Interviewer: This site on the alpha-fimbriae major subunit mixes lysines and aspartates with small nonpolar patches, spread across strands and loops. How does a helical minibinder cover the greasy parts without stranding the charges beside them?

The target sequence is: MKSTIMKNVTGLLVLASAVQPFASQAGEASATVTITATVDATVALDVAKTFDLKNKKDVQTLDIKTTSNGTKVKLEVSQAEAADDHIVLSAGEGKDKLTMNVKATLGTSTEKFKSGTLSIEVPAATTQQTTKLNLTALPTATQVAGKYSGTITVKASTM

The 74-residue starting binder is: SEEEEKENKRLIEDFWDAMEEASLKGVDAIKRVGARNIADAKKKGVPPEVLEKMAIIADVFAEYQKKKEAAAAQ

The two are predicted to dock like this:
Amino acid sequence: MKSTIMKNVTGLLVLASAVQPFASQAGEASATVTITATVDATVALDVAKTFDLKNKKDVQTLDIKTTSNGTKVKLEVSQAEAADDHIVLSAGEGKDKLTMNVKATLGTSTEKFKSGTLSIEVPAATTQQTTKLNLTALPTATQVAGKYSGTITVKASTM
Amino acid sequence: SEEEEKENKRLIEDFWDAMEEASLKGVDAIKRVGARNIADAKKKGVPPEVLEKMAIIADVFAEYQKKKEAAAAQ
Repeated sequence: MKSTIMKNVTGLLVLASAVQPFASQAGEASATVTITATVDATVALDVAKTFDLKNKKDVQTLDIKTTSNGTKVKLEVSQAEAADDHIVLSAGEGKDKLTMNVKATLGTSTEKFKSGTLSIEVPAATTQQTTKLNLTALPTATQVAGKYSGTITVKASTM
Repeated sequence: SEEEEKENKRLIEDFWDAMEEASLKGVDAIKRVGARNIADAKKKGVPPEVLEKMAIIADVFAEYQKKKEAAAAQ
């Protein structure tokens, strides 16, 4: 928007009339104003802060809900201990530390964890989108009884 | 519905048990039985959500058994 041009146009009209003794200005002047606006990309993330993986013969799902304002979203699930296709839960410390692998699949991705991170793109939308993190305890006959826990980080960013 | 959810749970548990049984025969049996059971379920109109879970379960058992066989092979 160039407001400076509007000010100069008024001054020029006065100068242009100096030659004609009866010069009359028709009662109109007009200007075209281009108005622009910028809306920054945003994303909101809604996911449960705790998840209790039950000991049952099933695939269990953590729903990850994202809402953007029409932009693509990079959705990342990470854990420092994660590798291959699994996250790691642990019980105890030191030499007595026990671990349990849990297969983690994010949406329909077949990717494996890379440097502890699994990521996908959520398509651009203005409505809430749900991505499933599917969790399946791996079969093992020797898993020691205990309370296993672990922390994952879920991050949503605009692309 | 509650009835549909209970049937879906039963289907998943039965499939899990089939994968456990197949694992006694090895990785190839897991893949063969898994693919057959998923194909049969699809023909019967089992909901896509349940078919997805069956695929994940089959992958879990196949990879786990594959690692066990690799460890046992020296």

Designer: It begins with two helices against the site. On helix 1, the binder's W16, D17 and E20 gather around the target's K57. On helix 3, the binder's K53 pairs with the target's D58, while I56, I57 and V60 cover the surface from the target's V59 to L138. Every structure and every effect of a swap here is computed, not measured. Each mutant is compared with the template, meaning the best design so far.

Interviewer: Is the binder swap K9Q an upgrade?

Designer: Yes, a predicted upgrade, and it becomes the template. Neither side chain makes a steady target contact from this spot on helix 1, so the contacts don't explain the gain. Shedding a positive charge may help near a lysine-rich site.

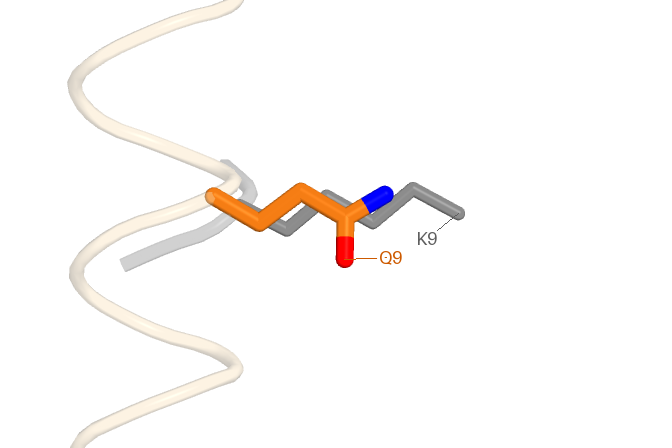
K9Q, with no target residue near enough to draw; close-ups show the old side chain in gray, the new in orange and target residues in blue. Only one of the repeated predictions is pictured each time, with dashes for its possible hydrogen bonds; the text goes by what most predictions agree on, which may be fewer bonds.

Interviewer: Should I expect G34A to leave binding intact, or change it?

Designer: Expect a change, much for the worse. The binder's G34, on helix 2, has no steady contact with the target, yet the mutant cannot be placed reliably. Perhaps the added methyl group crowds the binder's own helices.

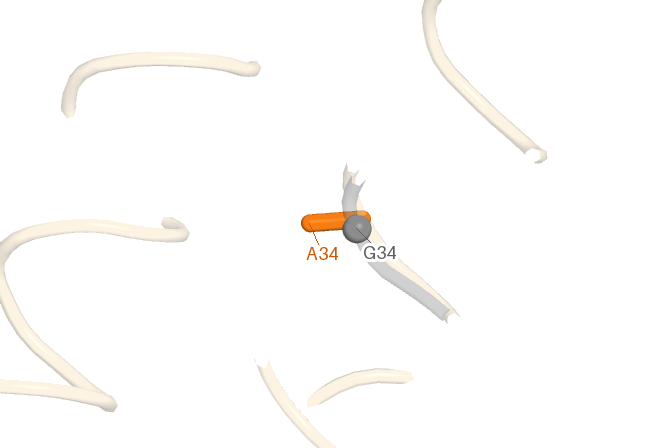
G34A laid onto the template's pose, with no target residue within drawing range.

Interviewer: Is E13A an improvement over the template?

Designer: No, it's a predicted step backward. Both glutamate and alanine only graze the target's K57 from helix 1. No salt bridge is lost, but a nearby negative charge may still help attract that lysine.

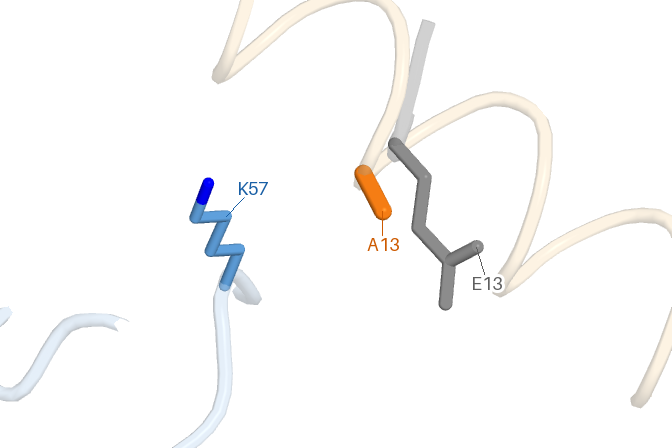
E13A beside the target's K57.

Interviewer: Rate E20S/I56V as positive, negative or null for affinity.

Designer: Strongly negative, the prediction says, with no dependable docking. In the template, E20 forms a salt bridge with the target's K57, and I56 on helix 3 rests on the target's V59 and N134. Serine drops the charge and valine shortens the nonpolar reach, so either could be responsible.

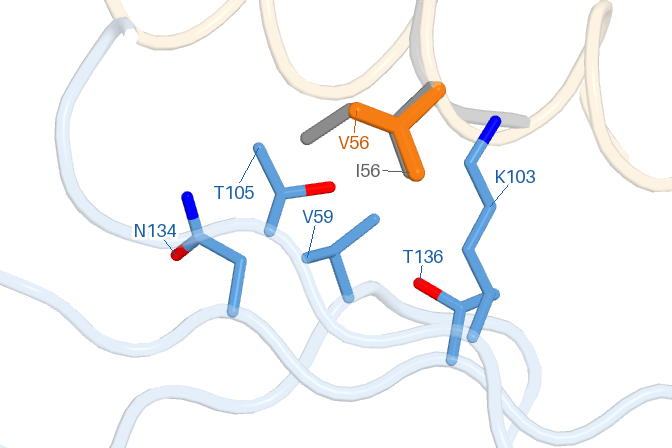
I56V laid onto the template's pose, near the target's V59, K103, T105, N134 and T136.

Interviewer: Is K53V/I57F a stronger binder than the template?

Designer: No, it's predicted to be far weaker, and its position is unresolved. The binder's K53 pairs with the target's D58, hydrogen-bonds to the backbone of V59 and lies against that valine. Valine at 53 can make neither polar interaction. I57 also leans on V59, where phenylalanine may be too bulky, though the pair can't be separated.

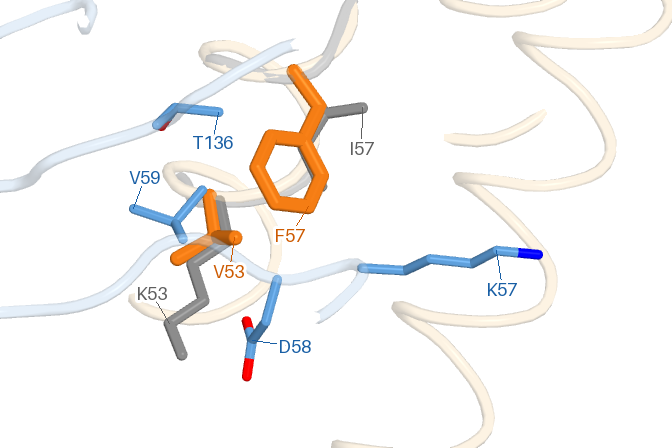
K53V/I57F laid onto the template's pose, with the target's K57, D58, V59 and T136.

Interviewer: Is I12L/W16D an upgrade?

Designer: No, a large predicted downgrade, with no convincing arrangement of the complex. On helix 1, I12 touches the target's D58, and W16 spreads over its K57, D58 and T136. Aspartate gives up that broad ring and puts an acid near D58. That is a plausible cause, but I12L may contribute.

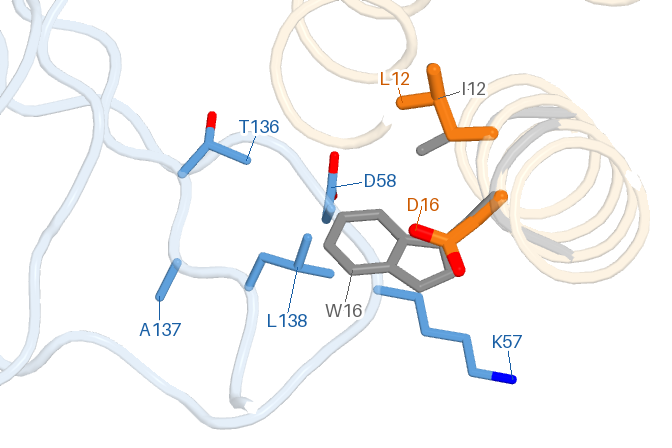
I12L/W16D laid onto the template's pose, with the target's K57, D58, T136, A137 and L138.

Interviewer: Should I expect E20K/F61Q to preserve binding, or change it?

Designer: Expect it to get much worse, and the modelled placement becomes uncertain. E20K replaces a partner of the target's K57 with a charge that should repel it. F61, on helix 3, has no steady target contact in this template, but it could support the binder's fold, so the blame stays shared.

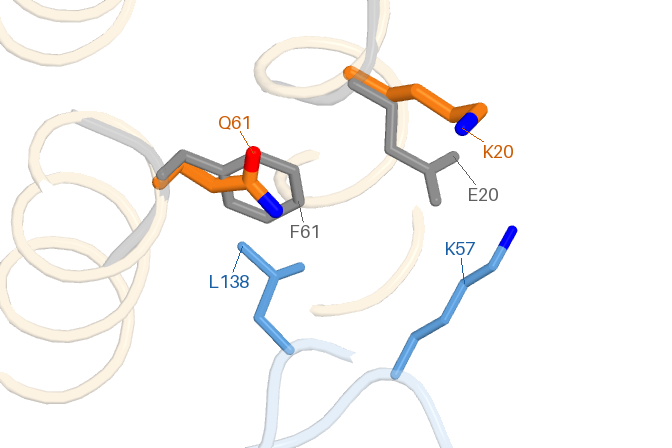
E20K/F61Q laid onto the template's pose, with the target's K57 and L138.

Interviewer: Does E52D/I56V improve on the template?

Designer: No, it's a long step backward in the prediction, without a trustworthy pose. The binder's E52 only brushes the target's N134, while I56 sits against both V59 and N134. Each swap trims a carbon from helix 3. Both mutants containing I56V fare badly, which casts suspicion on it without isolating it.

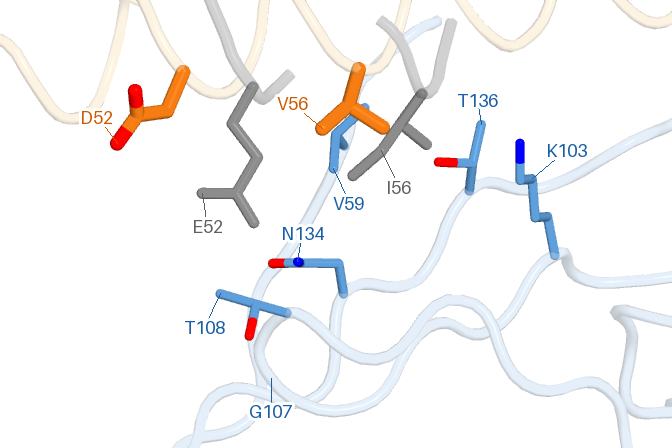
E52D/I56V near the target's V59, K103, G107, T108, N134 and T136.

Interviewer: How do you rate W16Q for affinity?

Designer: Negative, most likely, and heavily so. The prediction no longer settles on a binding position. Glutamine is neutral and comes alone, so this loss needs neither an added acid nor I12L. I infer that the target's K57, D58 and T136 need the broad, flat surface of tryptophan.

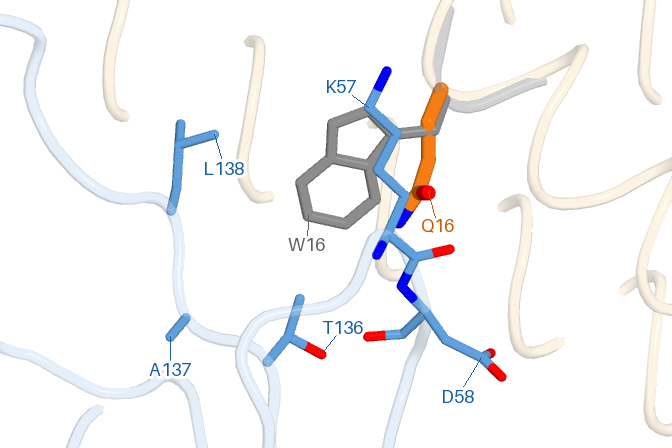
W16Q laid onto the template's pose, with the target's K57, D58, T136, A137 and L138.

Interviewer: Is A62V/Y64E a stronger binder?

Designer: Yes, stronger as modelled, and both helix 3 swaps carry forward. Position 62 makes no steady target contact either way. In the outgoing template, Y64 just skims the target's L138 and T140. E64 lies against L138 and K103 and forms a salt bridge with that lysine, although it also approaches the like-charged D85. Elsewhere, the binder's W16 reaches the target's P139, and its E52 pairs with K132. The new bridge to K103 is an appealing explanation, but V62 may share the credit.

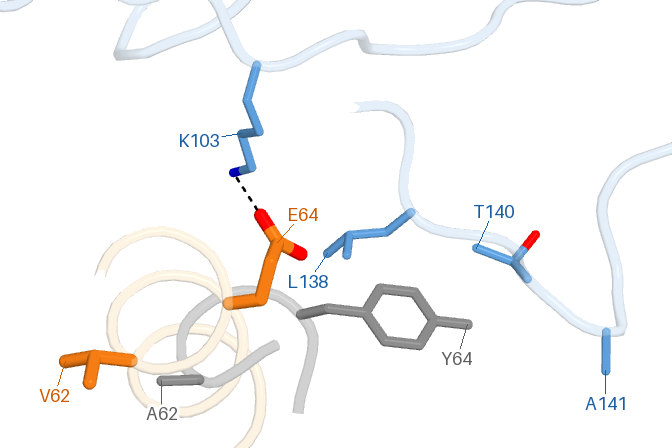
A62V/Y64E with the target's K103, L138, T140 and A141.

Interviewer: Would I12L/K67R be an upgrade?

Designer: No, a steep downgrade by prediction. On helix 3, arginine keeps the salt bridges that K67 makes with the target's D84 and D85. But L12 only grazes K57 and D58, where I12 sits against D58, and the binder's W16 loses the target's D58, L138 and P139. The binder's D59 gains a bridge to K103 and its F61 meets P139, evidently without compensating. Helix 1 seems to loosen, though either swap could cause that.

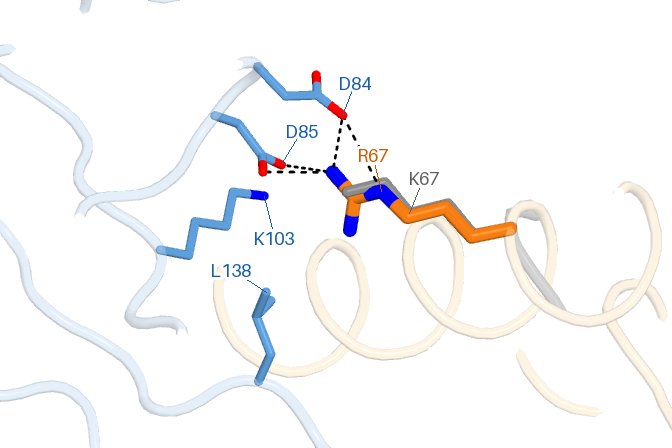
K67R with the target's D84, D85, K103 and L138.

Interviewer: Should I expect I57L to leave binding as it is, or change it?

Designer: Expect a change for the better, and this mutant takes over as the template. Both side chains rest on the target's V59. The binder's E64 is no longer close to D85 and stops pressing against K103, while keeping its salt bridge. Leucine generally suits helices better than isoleucine and may seat helix 3 more comfortably, but that is an inference.

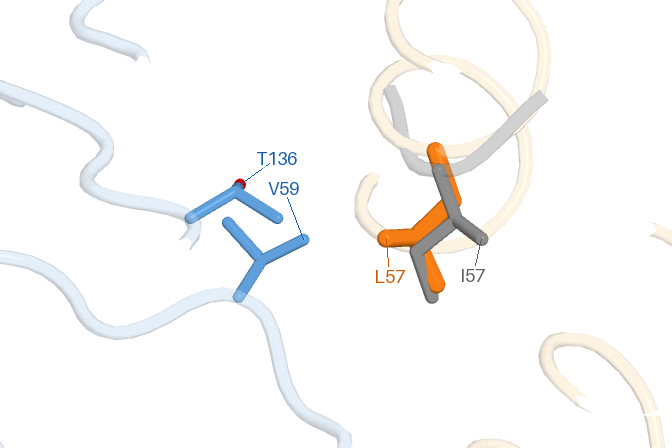
I57L with the target's V59 and T136.

Interviewer: Is I56M/K67W an improvement?

Designer: No, it's modelled as a big step backward. Methionine still covers the target's V59 and N134, but tryptophan abandons the bridges to D84 and D85 and finds no steady contact. The binder's W16 also loses D58 and L138, and E52 loses K132, while E64 gains a hydrogen bond to the target's H86. Leaving those aspartates unpartnered probably hurts, though M56 isn't cleared.

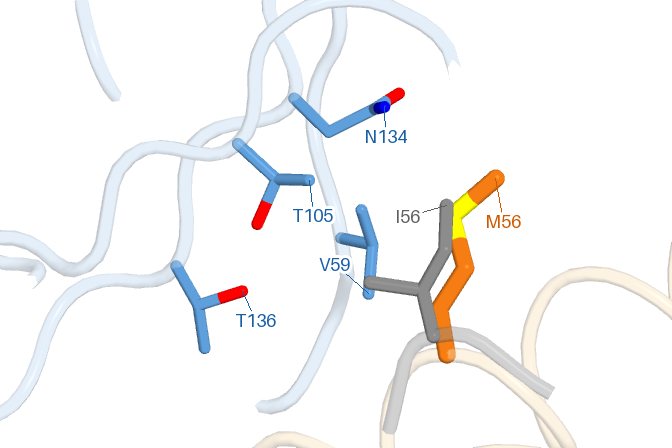
I56M with the target's V59, T105, N134 and T136.

Interviewer: Rate E52A as positive, negative or null.

Designer: Null, most likely, so the template stays. Alanine removes the salt bridge to the target's K132 and contacts nothing steadily, yet predicted binding is about the same. An exposed ion pair can be worth little, because water already satisfies both charges.

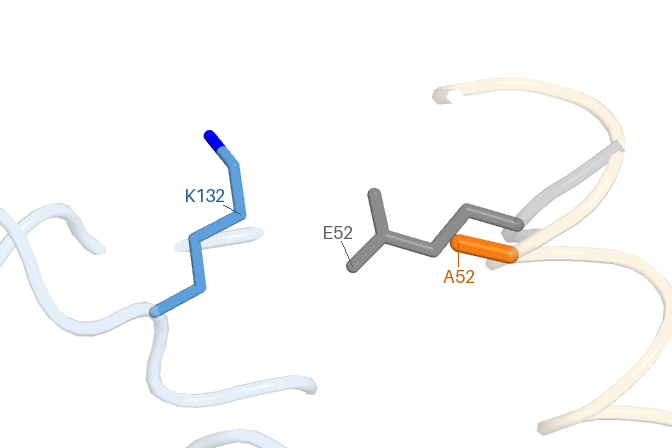
E52A beside the target's K132.

Interviewer: Does K53N bind more strongly than the template?

Designer: No, far more weakly in the prediction, which finds no reliable pose. Asparagine can hydrogen-bond, but it is short and neutral. Lysine's charge and length presumably let it engage the target's D58 and V59 together, which also fits the result with valine at 53.

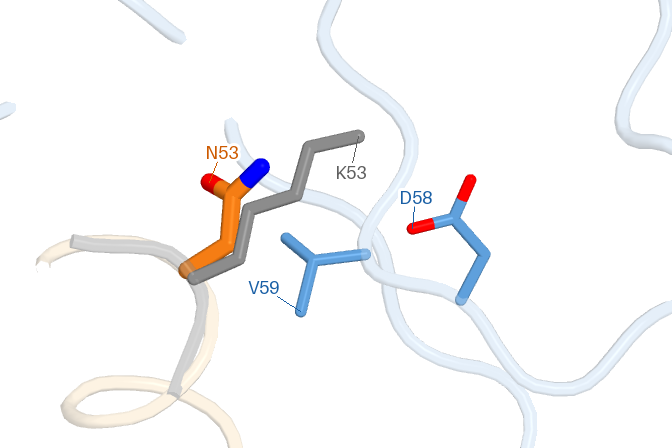
K53N laid onto the template's pose, with the target's D58 and V59.

Interviewer: Is V27T an upgrade?

Designer: No, more of a predicted sidegrade, and it isn't kept. Neither residue has a steady target contact from helix 2. Threonine has nearly valine's shape, and this spot appears to tolerate its hydroxyl.

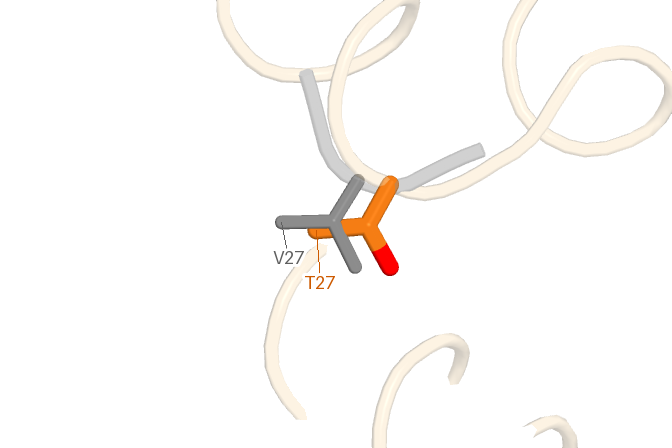
V27T, with no target residue close enough to show.

Interviewer: Should I expect E20F to leave binding intact, or change it?

Designer: Expect a sharp change for the worse. Phenylalanine loses the salt bridge to the target's K57 and makes no steady contact in return. The binder's Q9 loses a hydrogen bond to the K57 backbone that it has in this template, W16 slips off D58 and T136, and E64 nears D85 again. With the serine and lysine mutants, this suggests that the acid at 20 helps anchor helix 1.

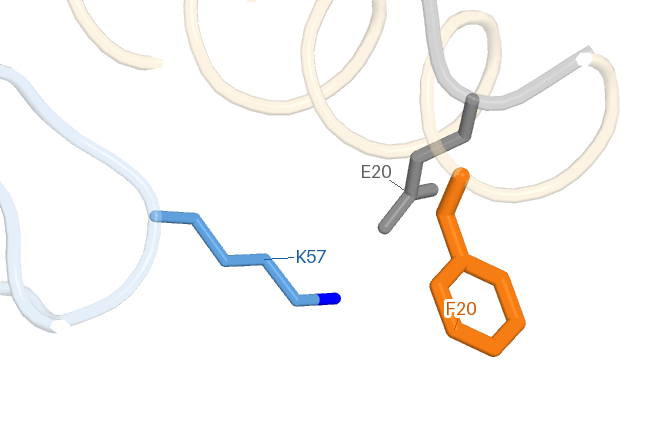
E20F beside the target's K57.

Interviewer: Is E13V an improvement over the template?

Designer: No, it's a major predicted setback, with no dependable placement. E13 has only a glancing contact with the target's K57, so contacts alone don't explain it. Alanine and valine both remove the charge, and valine's branching may also strain the helix, although the two mutants come from different templates.

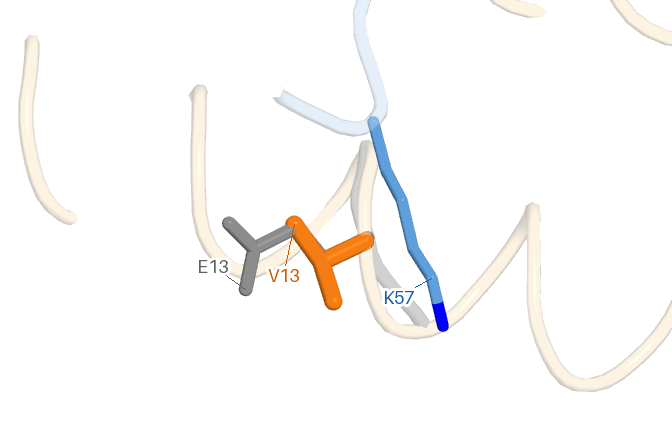
E13V laid onto the template's pose, beside the target's K57.

Interviewer: Which design comes out best overall?

Designer: The one carrying K9Q/I57L/A62V/Y64E. It is predicted to bind far better than the start, and its interface is modelled with confidence.

Its sequence is: SEEEEKENQRLIEDFWDAMEEASLKGVDAIKRVGARNIADAKKKGVPPEVLEKMAILADVFVEEQKKKEAAAAQ

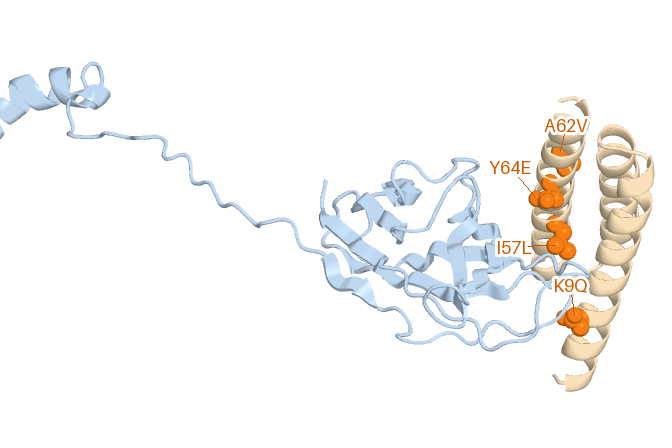
The whole final complex, with the target in pale blue, the binder in pale orange and side chains that differ from the start as orange spheres.

Interviewer: So what does this target want from a binder?

Designer: On helix 1, the predictions favor tryptophan at 16, spanning the target's K57, D58, T136, L138 and P139, with acids around K57. The binder's E20 and the more distant E13 both resist replacement, while D17 forms a bridge that goes untested. Q9 reaches the K57 backbone, and I12 rests on D58.

On helix 3, they favor lysine at 53 for the target's D58 and V59, then a nonpolar run of I56, L57, V60 and F61 across V59, N134, T136 and L138. Beyond that come an acid at 64 for the target's K103 and a positive charge at 67 for its D84 and D85. Apart from 53 and 57, that advice rests on paired swaps or contacts alone. The bridge from E52 to the target's K132 looks dispensable.

The predictions argue against replacing W16 with a smaller polar residue, stripping the charge from 13, 20 or 53, and enlarging G34, even though it has no steady target contact. They also warrant caution with I12L and I56V, which appear only in pairs but accompany a large loss each time.